The binder, a nanobody, covers a surface of the Bacteroidota chemotaxis protein CheY made of two helices and their neighboring loops, where hydrophobic side chains lie among glutamates.

Target sequence: MKSKHLLIVDDEPAILKLLQFILSKDYTVTLKNNGLEAVLWLEEGNKPDLIILDINMPYFNGQEFFKSLKVSGLFQEIPVIILTGHTDIDQLKADLQFPVAAIIPKPFNPSILQNAVKSFARSRSEIF

Starting nanobody: QVQLQESGGGLVQAGGSLRLSCAKSGRNISLKYMGWFRQAPGKEREFVAAISLGGGGANYADSVKGRFTILRDKGMNTAYLQMNSLEPEDTAVYYCAAVRLLPGTNEPSAFWGQGTQVTVSS

The two are predicted to dock like this:
Amino acid sequence: MKSKHLLIVDDEPAILKLLQFILSKDYTVTLKNNGLEAVLWLEEGNKPDLIILDINMPYFNGQEFFKSLKVSGLFQEIPVIILTGHTDIDQLKADLQFPVAAIIPKPFNPSILQNAVKSFARSRSEIF
Amino acid sequence: QVQLQESGGGLVQAGGSLRLSCAKSGRNISLKYMGWFRQAPGKEREFVAAISLGGGGANYADSVKGRFTILRDKGMNTAYLQMNSLEPEDTAVYYCAAVRLLPGTNEPSAFWGQGTQVTVSS
């Protein structure tokens, strides 16, 4: 049985290391710390089962990236979990304009993140 | 078709500086990010630096932070990599890359240059 593949996009090395530590036991994990690498990885024909995305990177427009995924014919069905340090979650939901699998505030509880990944990496049809 | 062409590579002594350029030409497509990668002999290609063309700033590999600076012109046609305090381990072929968002059509969303050699002698 092939393990599910996660793409994690976050510019904080400590977050990437933490997520790799807690998720690599059960998943294949690809870490990208910027938008250029993330887009190149997808364009090379890679298709993850789930994306964990930090929306609040100062040099990567995470909302624009999220929206581009959701209008794409190749990637729109991939569930996206958003990590955010943003305090106004209701405004973020309004700005995103598309359904998201989960929004998890930073700092986050590792168990809550792991459960969200387990729930949404299982089936894409469950994200709506 | 978008083409990317690097220039500015060469031989430099350790401690020296070089400035790489990456010129975009061809079809007028709105790009979102440009950046630099490098590949040393026998090693995997690695990320060096990226810049958001929409004003979000720049990101760097840890190995080059404080020494390298990525820049772009206002016309969004050229990106630069200023490389200071060069070390022999910076020796590699340097590649320019650029992307637009909206993958998932038959049209390409990612573009690569052919590379320029940088050699840092001790």

All structures and binding outcomes here are computed, not measured. Residues are numbered sequentially along each chain, not by an antibody scheme. Mutations are always in the binder, and each trial is compared with the baseline, the best design so far.

## Trial 1

Ser52 and Gly56 in CDR2 graze target Tyr59, and Pro103 in CDR3 grazes target Ser72. Does glycine in place of Ser52 and Pro103, with tyrosine in place of Gly56, improve or spoil binding? It is predicted to do neither, so the baseline stays. None of the new residues makes a firm contact.

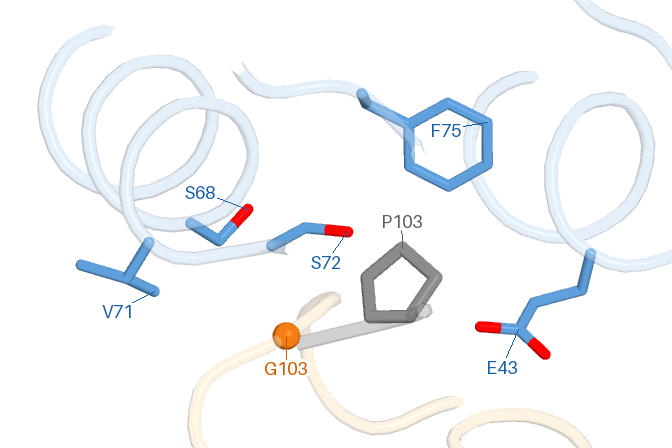
Glycine in place of Pro103 near target Ser68, Val71 and Ser72, with old side chains gray, new ones orange and target residues blue. Dashes in these pictures mark polar contacts in a single prediction; the text follows the consensus of the predictions, so the two can differ.

## Trial 2

Leu102 in CDR3 rests on target Ser68. With phenylalanine in its place, would the binder lose grip? No, its predicted grip tightens, and this becomes the baseline. The ring reaches target Val39, Leu42, Ser68, Leu69 and Phe75, probably filling a hydrophobic pocket between the helices.

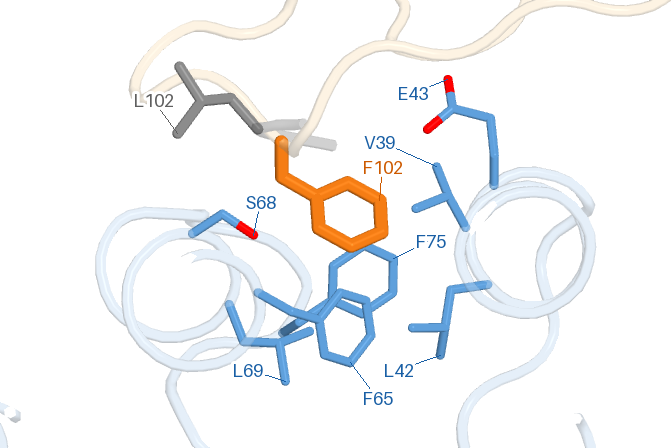
Phenylalanine in place of Leu102, among target Val39, Leu42, Leu69 and Phe75.

## Trial 3

Ala97, at the base of CDR3, brushes target Leu36 and Leu40. How does leucine in its place fare? Worse, in the prediction. It presses on Leu40, but binder Tyr33, Phe37 and Asn59 each lose a contact, suggesting that the bulk displaces neighbors.

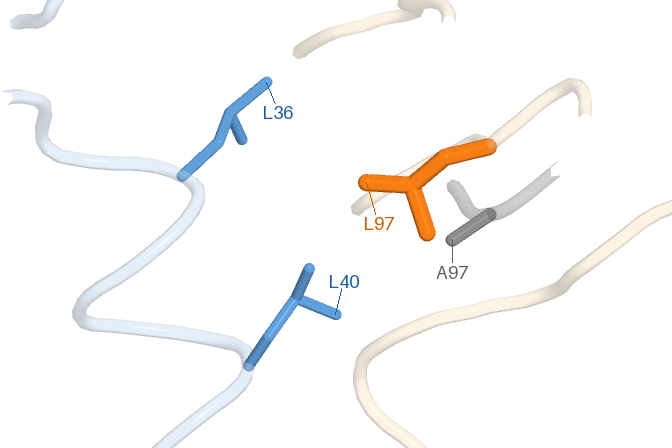
Leucine in place of Ala97, beside target Leu36 and Leu40.

## Trial 4

Phe102 occupies the pocket between the target's helices. Is valine in its place worth pursuing? No, it is predicted to bind far worse. Valine only skims target Ser68 and Val71, apparently too short to reach inside.

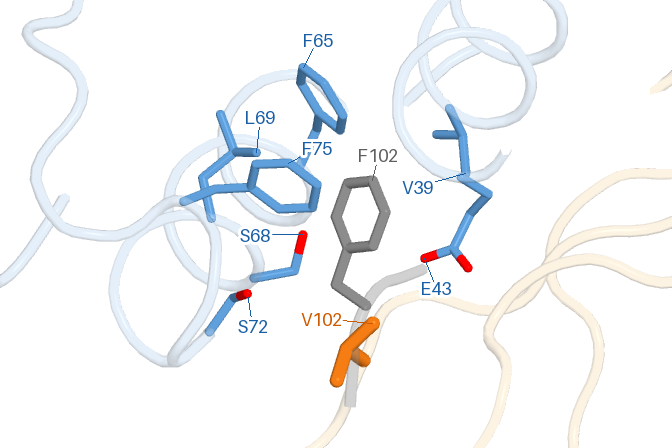
Valine in place of Phe102, with target Val39, Ser68, Leu69 and Phe75.

## Trial 5

Ser52 lightly touches target Tyr59. Does glycine in its place, alone this time, help or harm binding? It is predicted to harm it. Glycine has no steady contact and may leave CDR2 too flexible.

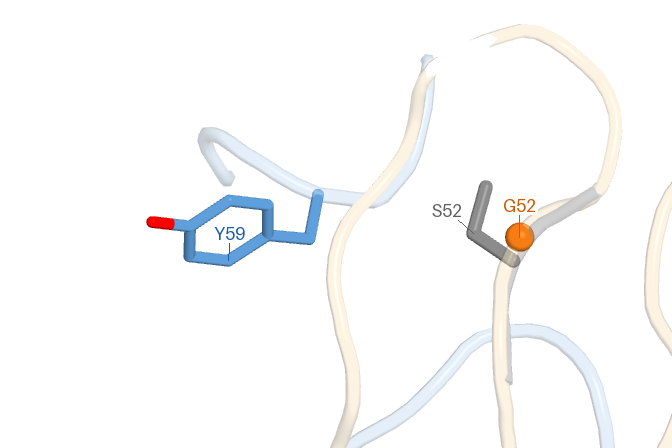
Glycine in place of Ser52, near target Tyr59.

## Trial 6

Met34 in CDR1 hardly meets target Leu36. Would leucine in its place loosen the grip? Yes, the modelled grip loosens. Leucine makes equally little contact, but binder Tyr33 slips off target Gly35 and Leu36, so the effect may be indirect.

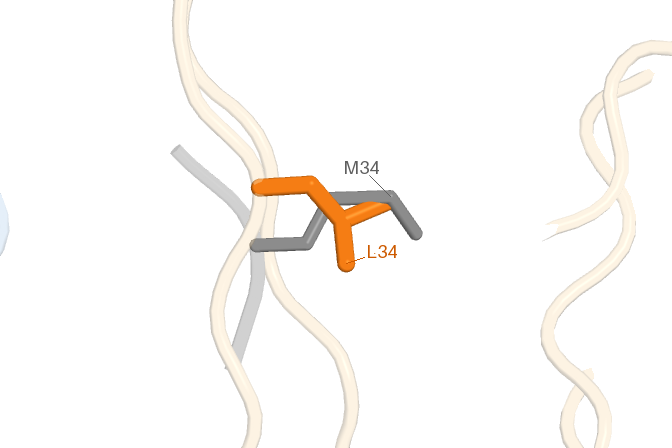
Leucine in place of Met34, with no target residue close enough to draw.

## Trial 7

Lys32 in CDR1 forms a salt bridge with target Glu64. How does tyrosine in its place compare? It is predicted to fare far worse. Tyrosine lies against Glu64 and hydrogen-bonds to the backbone of target Asn61, which apparently cannot make up for the lost charge pair.

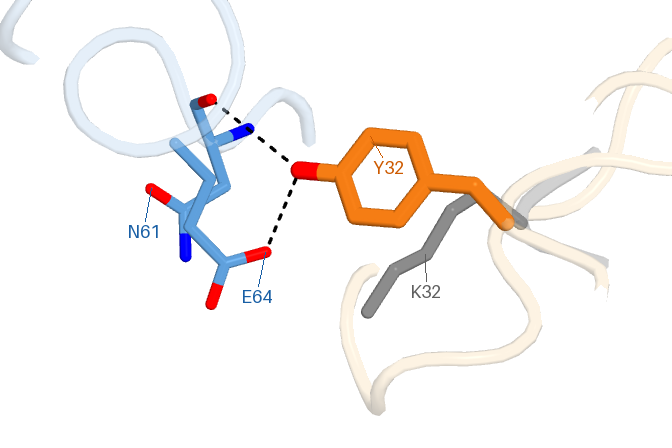
Tyrosine in place of Lys32, beside target Asn61 and Glu64.

## Trial 8

Phe102 fills its pocket, while Pro103 and Gly104 skim target Val71. Is it worth putting leucine, glycine and alanine in their respective places? No, computed binding is worse. Leu102 misses target Val39 and Leu42. Losing the ring is a plausible cause, though the other mutations may contribute.

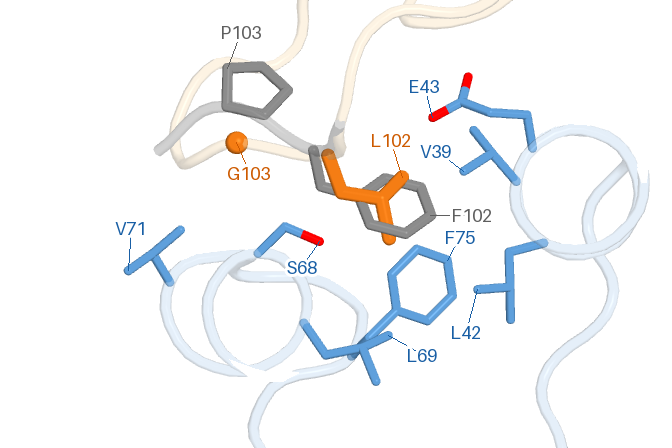
Leucine in place of Phe102 and glycine in place of Pro103, near target Leu69, Val71 and Phe75.

## Trial 9

Arg100 in CDR3 only brushes target Val39. Does asparagine in its place improve or spoil binding? It is predicted to spoil it badly. The contacts are unchanged and do not explain why; arginine may support the loop or complement the acidic surface.

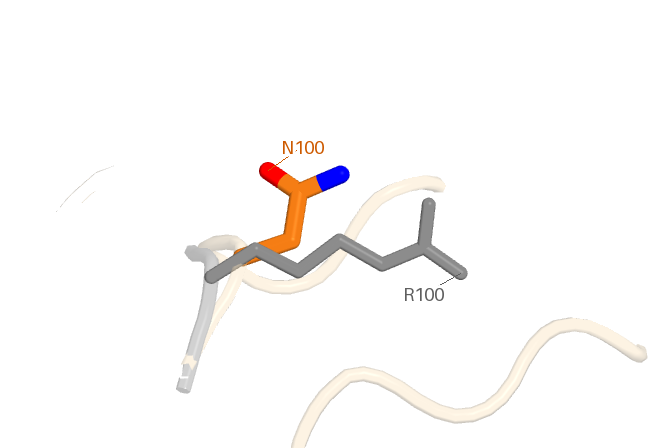
Asparagine in place of Arg100, with no target residue close enough to draw.

## Trial 10

Tyr33 in CDR1 lies against target Gly35, Leu36 and Phe60. Would leucine in its place cost grip? Yes, the predicted grip loosens greatly. Leucine touches the same three residues, so the ring's flat shape or its hydroxyl may be what matters.

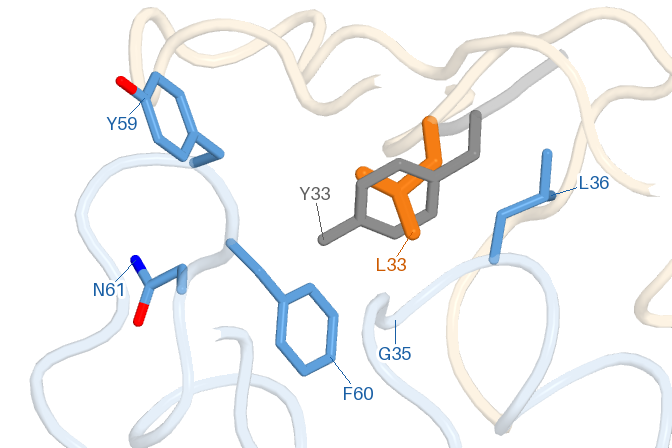
Leucine in place of Tyr33, against target Gly35, Leu36 and Phe60.

## Trial 11

Gly54 in CDR2 has no steady contact, Val99 in CDR3 meets target Leu36, Val39 and Leu40, and Phe102 sits in its pocket. How do aspartate, isoleucine and leucine in their respective places fare? Far worse, by prediction. Asp54 approaches the like charge of target Glu64, Ile99 keeps only Leu36, and Leu102 loses Val39 and Ser68. Any of these could be responsible.

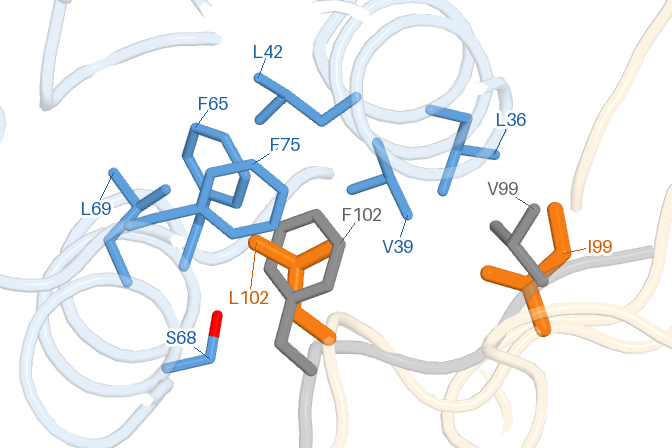
Leucine in place of Phe102 and isoleucine in place of Val99, with target Leu36, Val39 and Phe75.

## Trial 12

Leu101 in CDR3 rests on target Glu64 and Phe65, while Pro103 and Gly104 graze target Val71. Are isoleucine, alanine and asparagine in their respective places worth pursuing? No, predicted binding is far worse. Ile101 trades both partners for target Ser68, a possible cause that this trial cannot isolate.

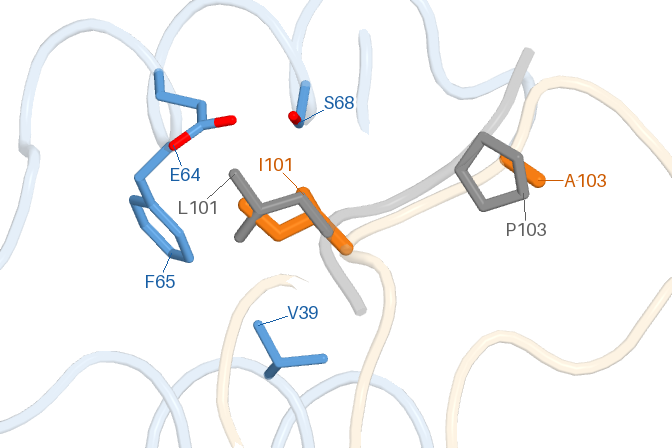
Isoleucine in place of Leu101 and alanine in place of Pro103, near target Glu64, Phe65 and Ser68.

## Trial 13

Leu101 still contacts target Glu64 and Phe65. Does phenylalanine in its place help or harm binding? It is predicted to help, and this becomes the baseline. The ring keeps both partners and adds target Val39 and Phe60, probably burying more hydrophobic surface.

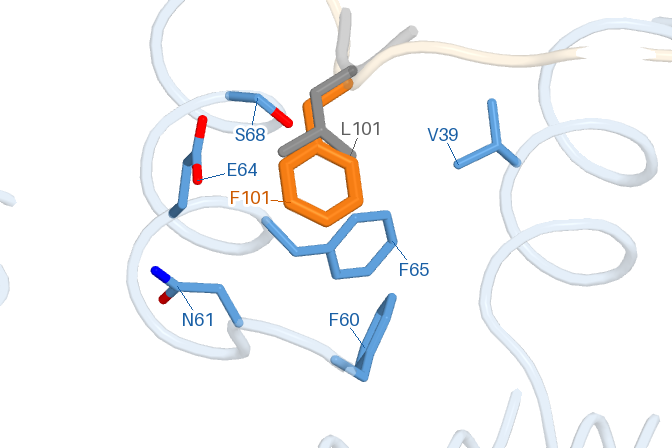
Phenylalanine in place of Leu101, among target Val39, Phe60, Glu64 and Phe65.

## Trial 14

Phe101 now touches target Val39, Phe60, Glu64 and Phe65. Would isoleucine in its place weaken the hold? Yes, the modelled hold weakens sharply. Isoleucine gains target Ser68 but misses both phenylalanines, suggesting that hydrophobicity without the right reach and shape is not enough.

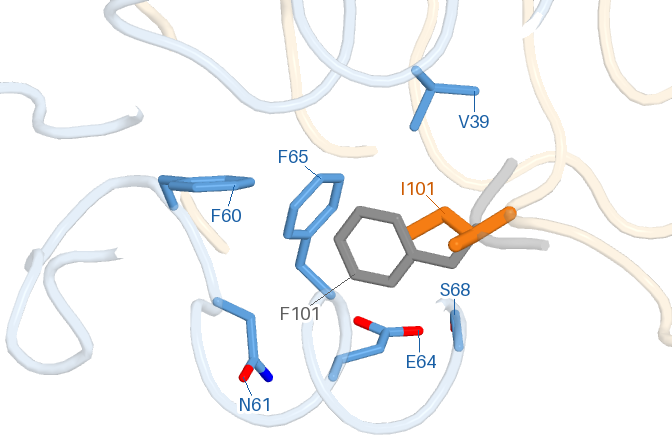
Isoleucine in place of Phe101, with target Val39, Phe60, Phe65 and Ser68.

## Trial 15

Val99 nestles against target Leu36, Val39 and Leu40. How does isoleucine in its place fare alone? Far worse, in the prediction. It loses Val39, and binder Tyr33 and Phe37 also lose contacts, as if one extra carbon overfills a snug site.

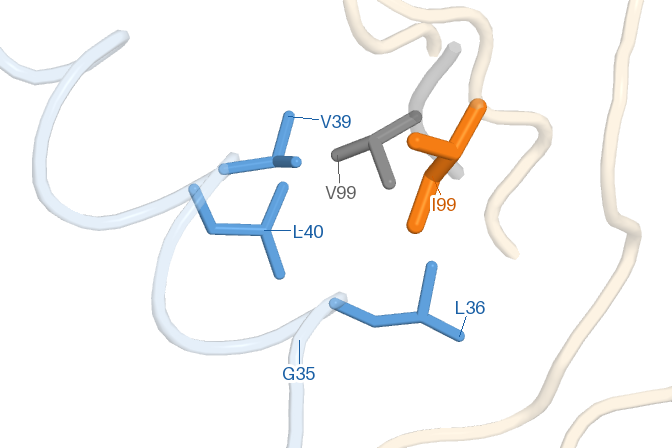
Isoleucine in place of Val99, beside target Leu36, Val39 and Leu40.

## Trial 16

Gly104 just reaches target Val71. Is alanine in its place worth pursuing? Not for binding, which is predicted to be about the same, so the baseline stays. The methyl group rests on Val71, perhaps too small a contact to matter.

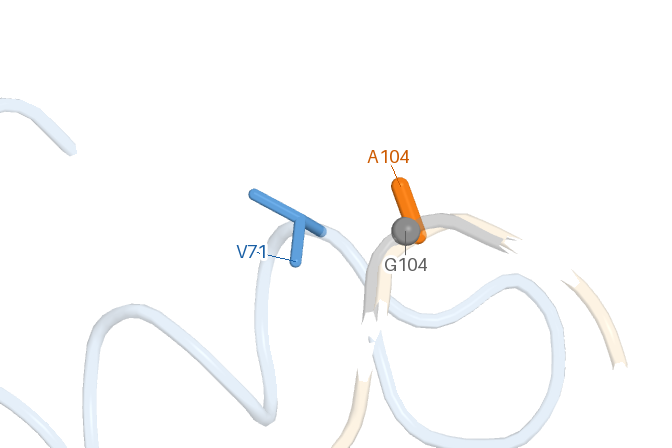
Alanine in place of Gly104, beside target Val71.

## Trial 17

Gly57 in CDR2 grazes target Tyr59, Ala98 in CDR3 grazes target Leu36, and Gly104 grazes target Val71. Do lysine, tyrosine and glutamate in their respective places improve or spoil binding? They are predicted to spoil it badly. Lys57 and Glu104 settle against Tyr59 and Val71, but Tyr98 finds no steady partner, and binder Tyr33 and Ala50 lose contacts. The added bulk may distort the loops, though no single mutation can be blamed.

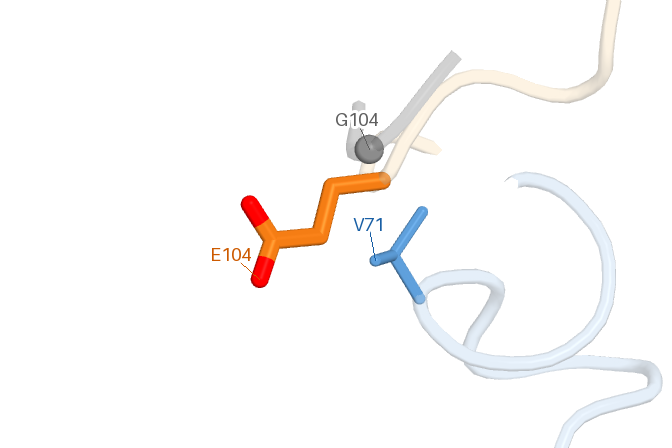
Glutamate in place of Gly104, beside target Val71.

## Trial 18

Ser30 in CDR1 and Gly54 have no steady contacts, and Gly104 skims target Val71. With asparagine, aspartate and alanine in their respective places, would the binder lose grip? No, its predicted grip tightens, and all three are kept. Asn30 brushes target Glu64, Ala104 rests on Val71, and Asp54 has no steady contact, this time avoiding Glu64. Alanine alone made little difference, so the other mutations or the combination probably matter, but the contacts do not show how.

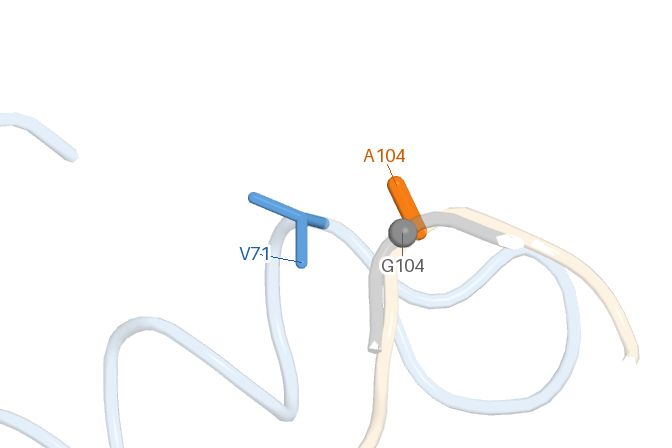
Alanine in place of Gly104, next to target Val71.

## The best design and what the target wants

The best design carries Asn30, Asp54, Phe101, Phe102 and Ala104. It is predicted to bind far better than the starting nanobody, with a confidently modelled interface.

Final sequence: QVQLQESGGGLVQAGGSLRLSCAKSGRNINLKYMGWFRQAPGKEREFVAAISLDGGGANYADSVKGRFTILRDKGMNTAYLQMNSLEPEDTAVYYCAAVRFFPATNEPSAFWGQGTQVTVSS

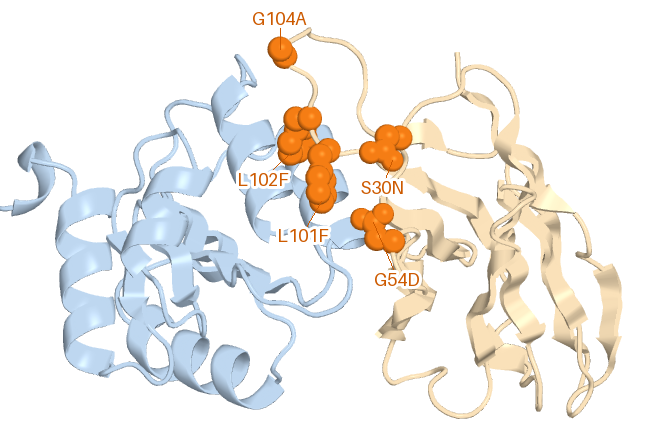
The final complex, with the target pale blue, the binder pale orange and side chains that differ from the start as orange spheres.

The predictions favor two aromatic rings in CDR3: Phe101 against target Val39, Phe60 and Phe65, and Phe102 in the pocket lined by target Val39, Leu42, Leu69 and Phe75. They also favor a compact Val99 on target Leu36, Val39 and Leu40, Tyr33 over target Gly35, Leu36 and Phe60, and a positive Lys32 facing target Glu64. From the framework, Phe37 and Trp112 cover target Leu40 and Arg45 pairs with target Glu44, though these were never varied.

The predictions argue against smaller aliphatic side chains at binder positions 33, 101 and 102, extra bulk at 97 and 99, and losing the charge at 32. Met34, Ser52 and Arg100 also seem best kept, since even residues that make little contact can matter to predicted binding.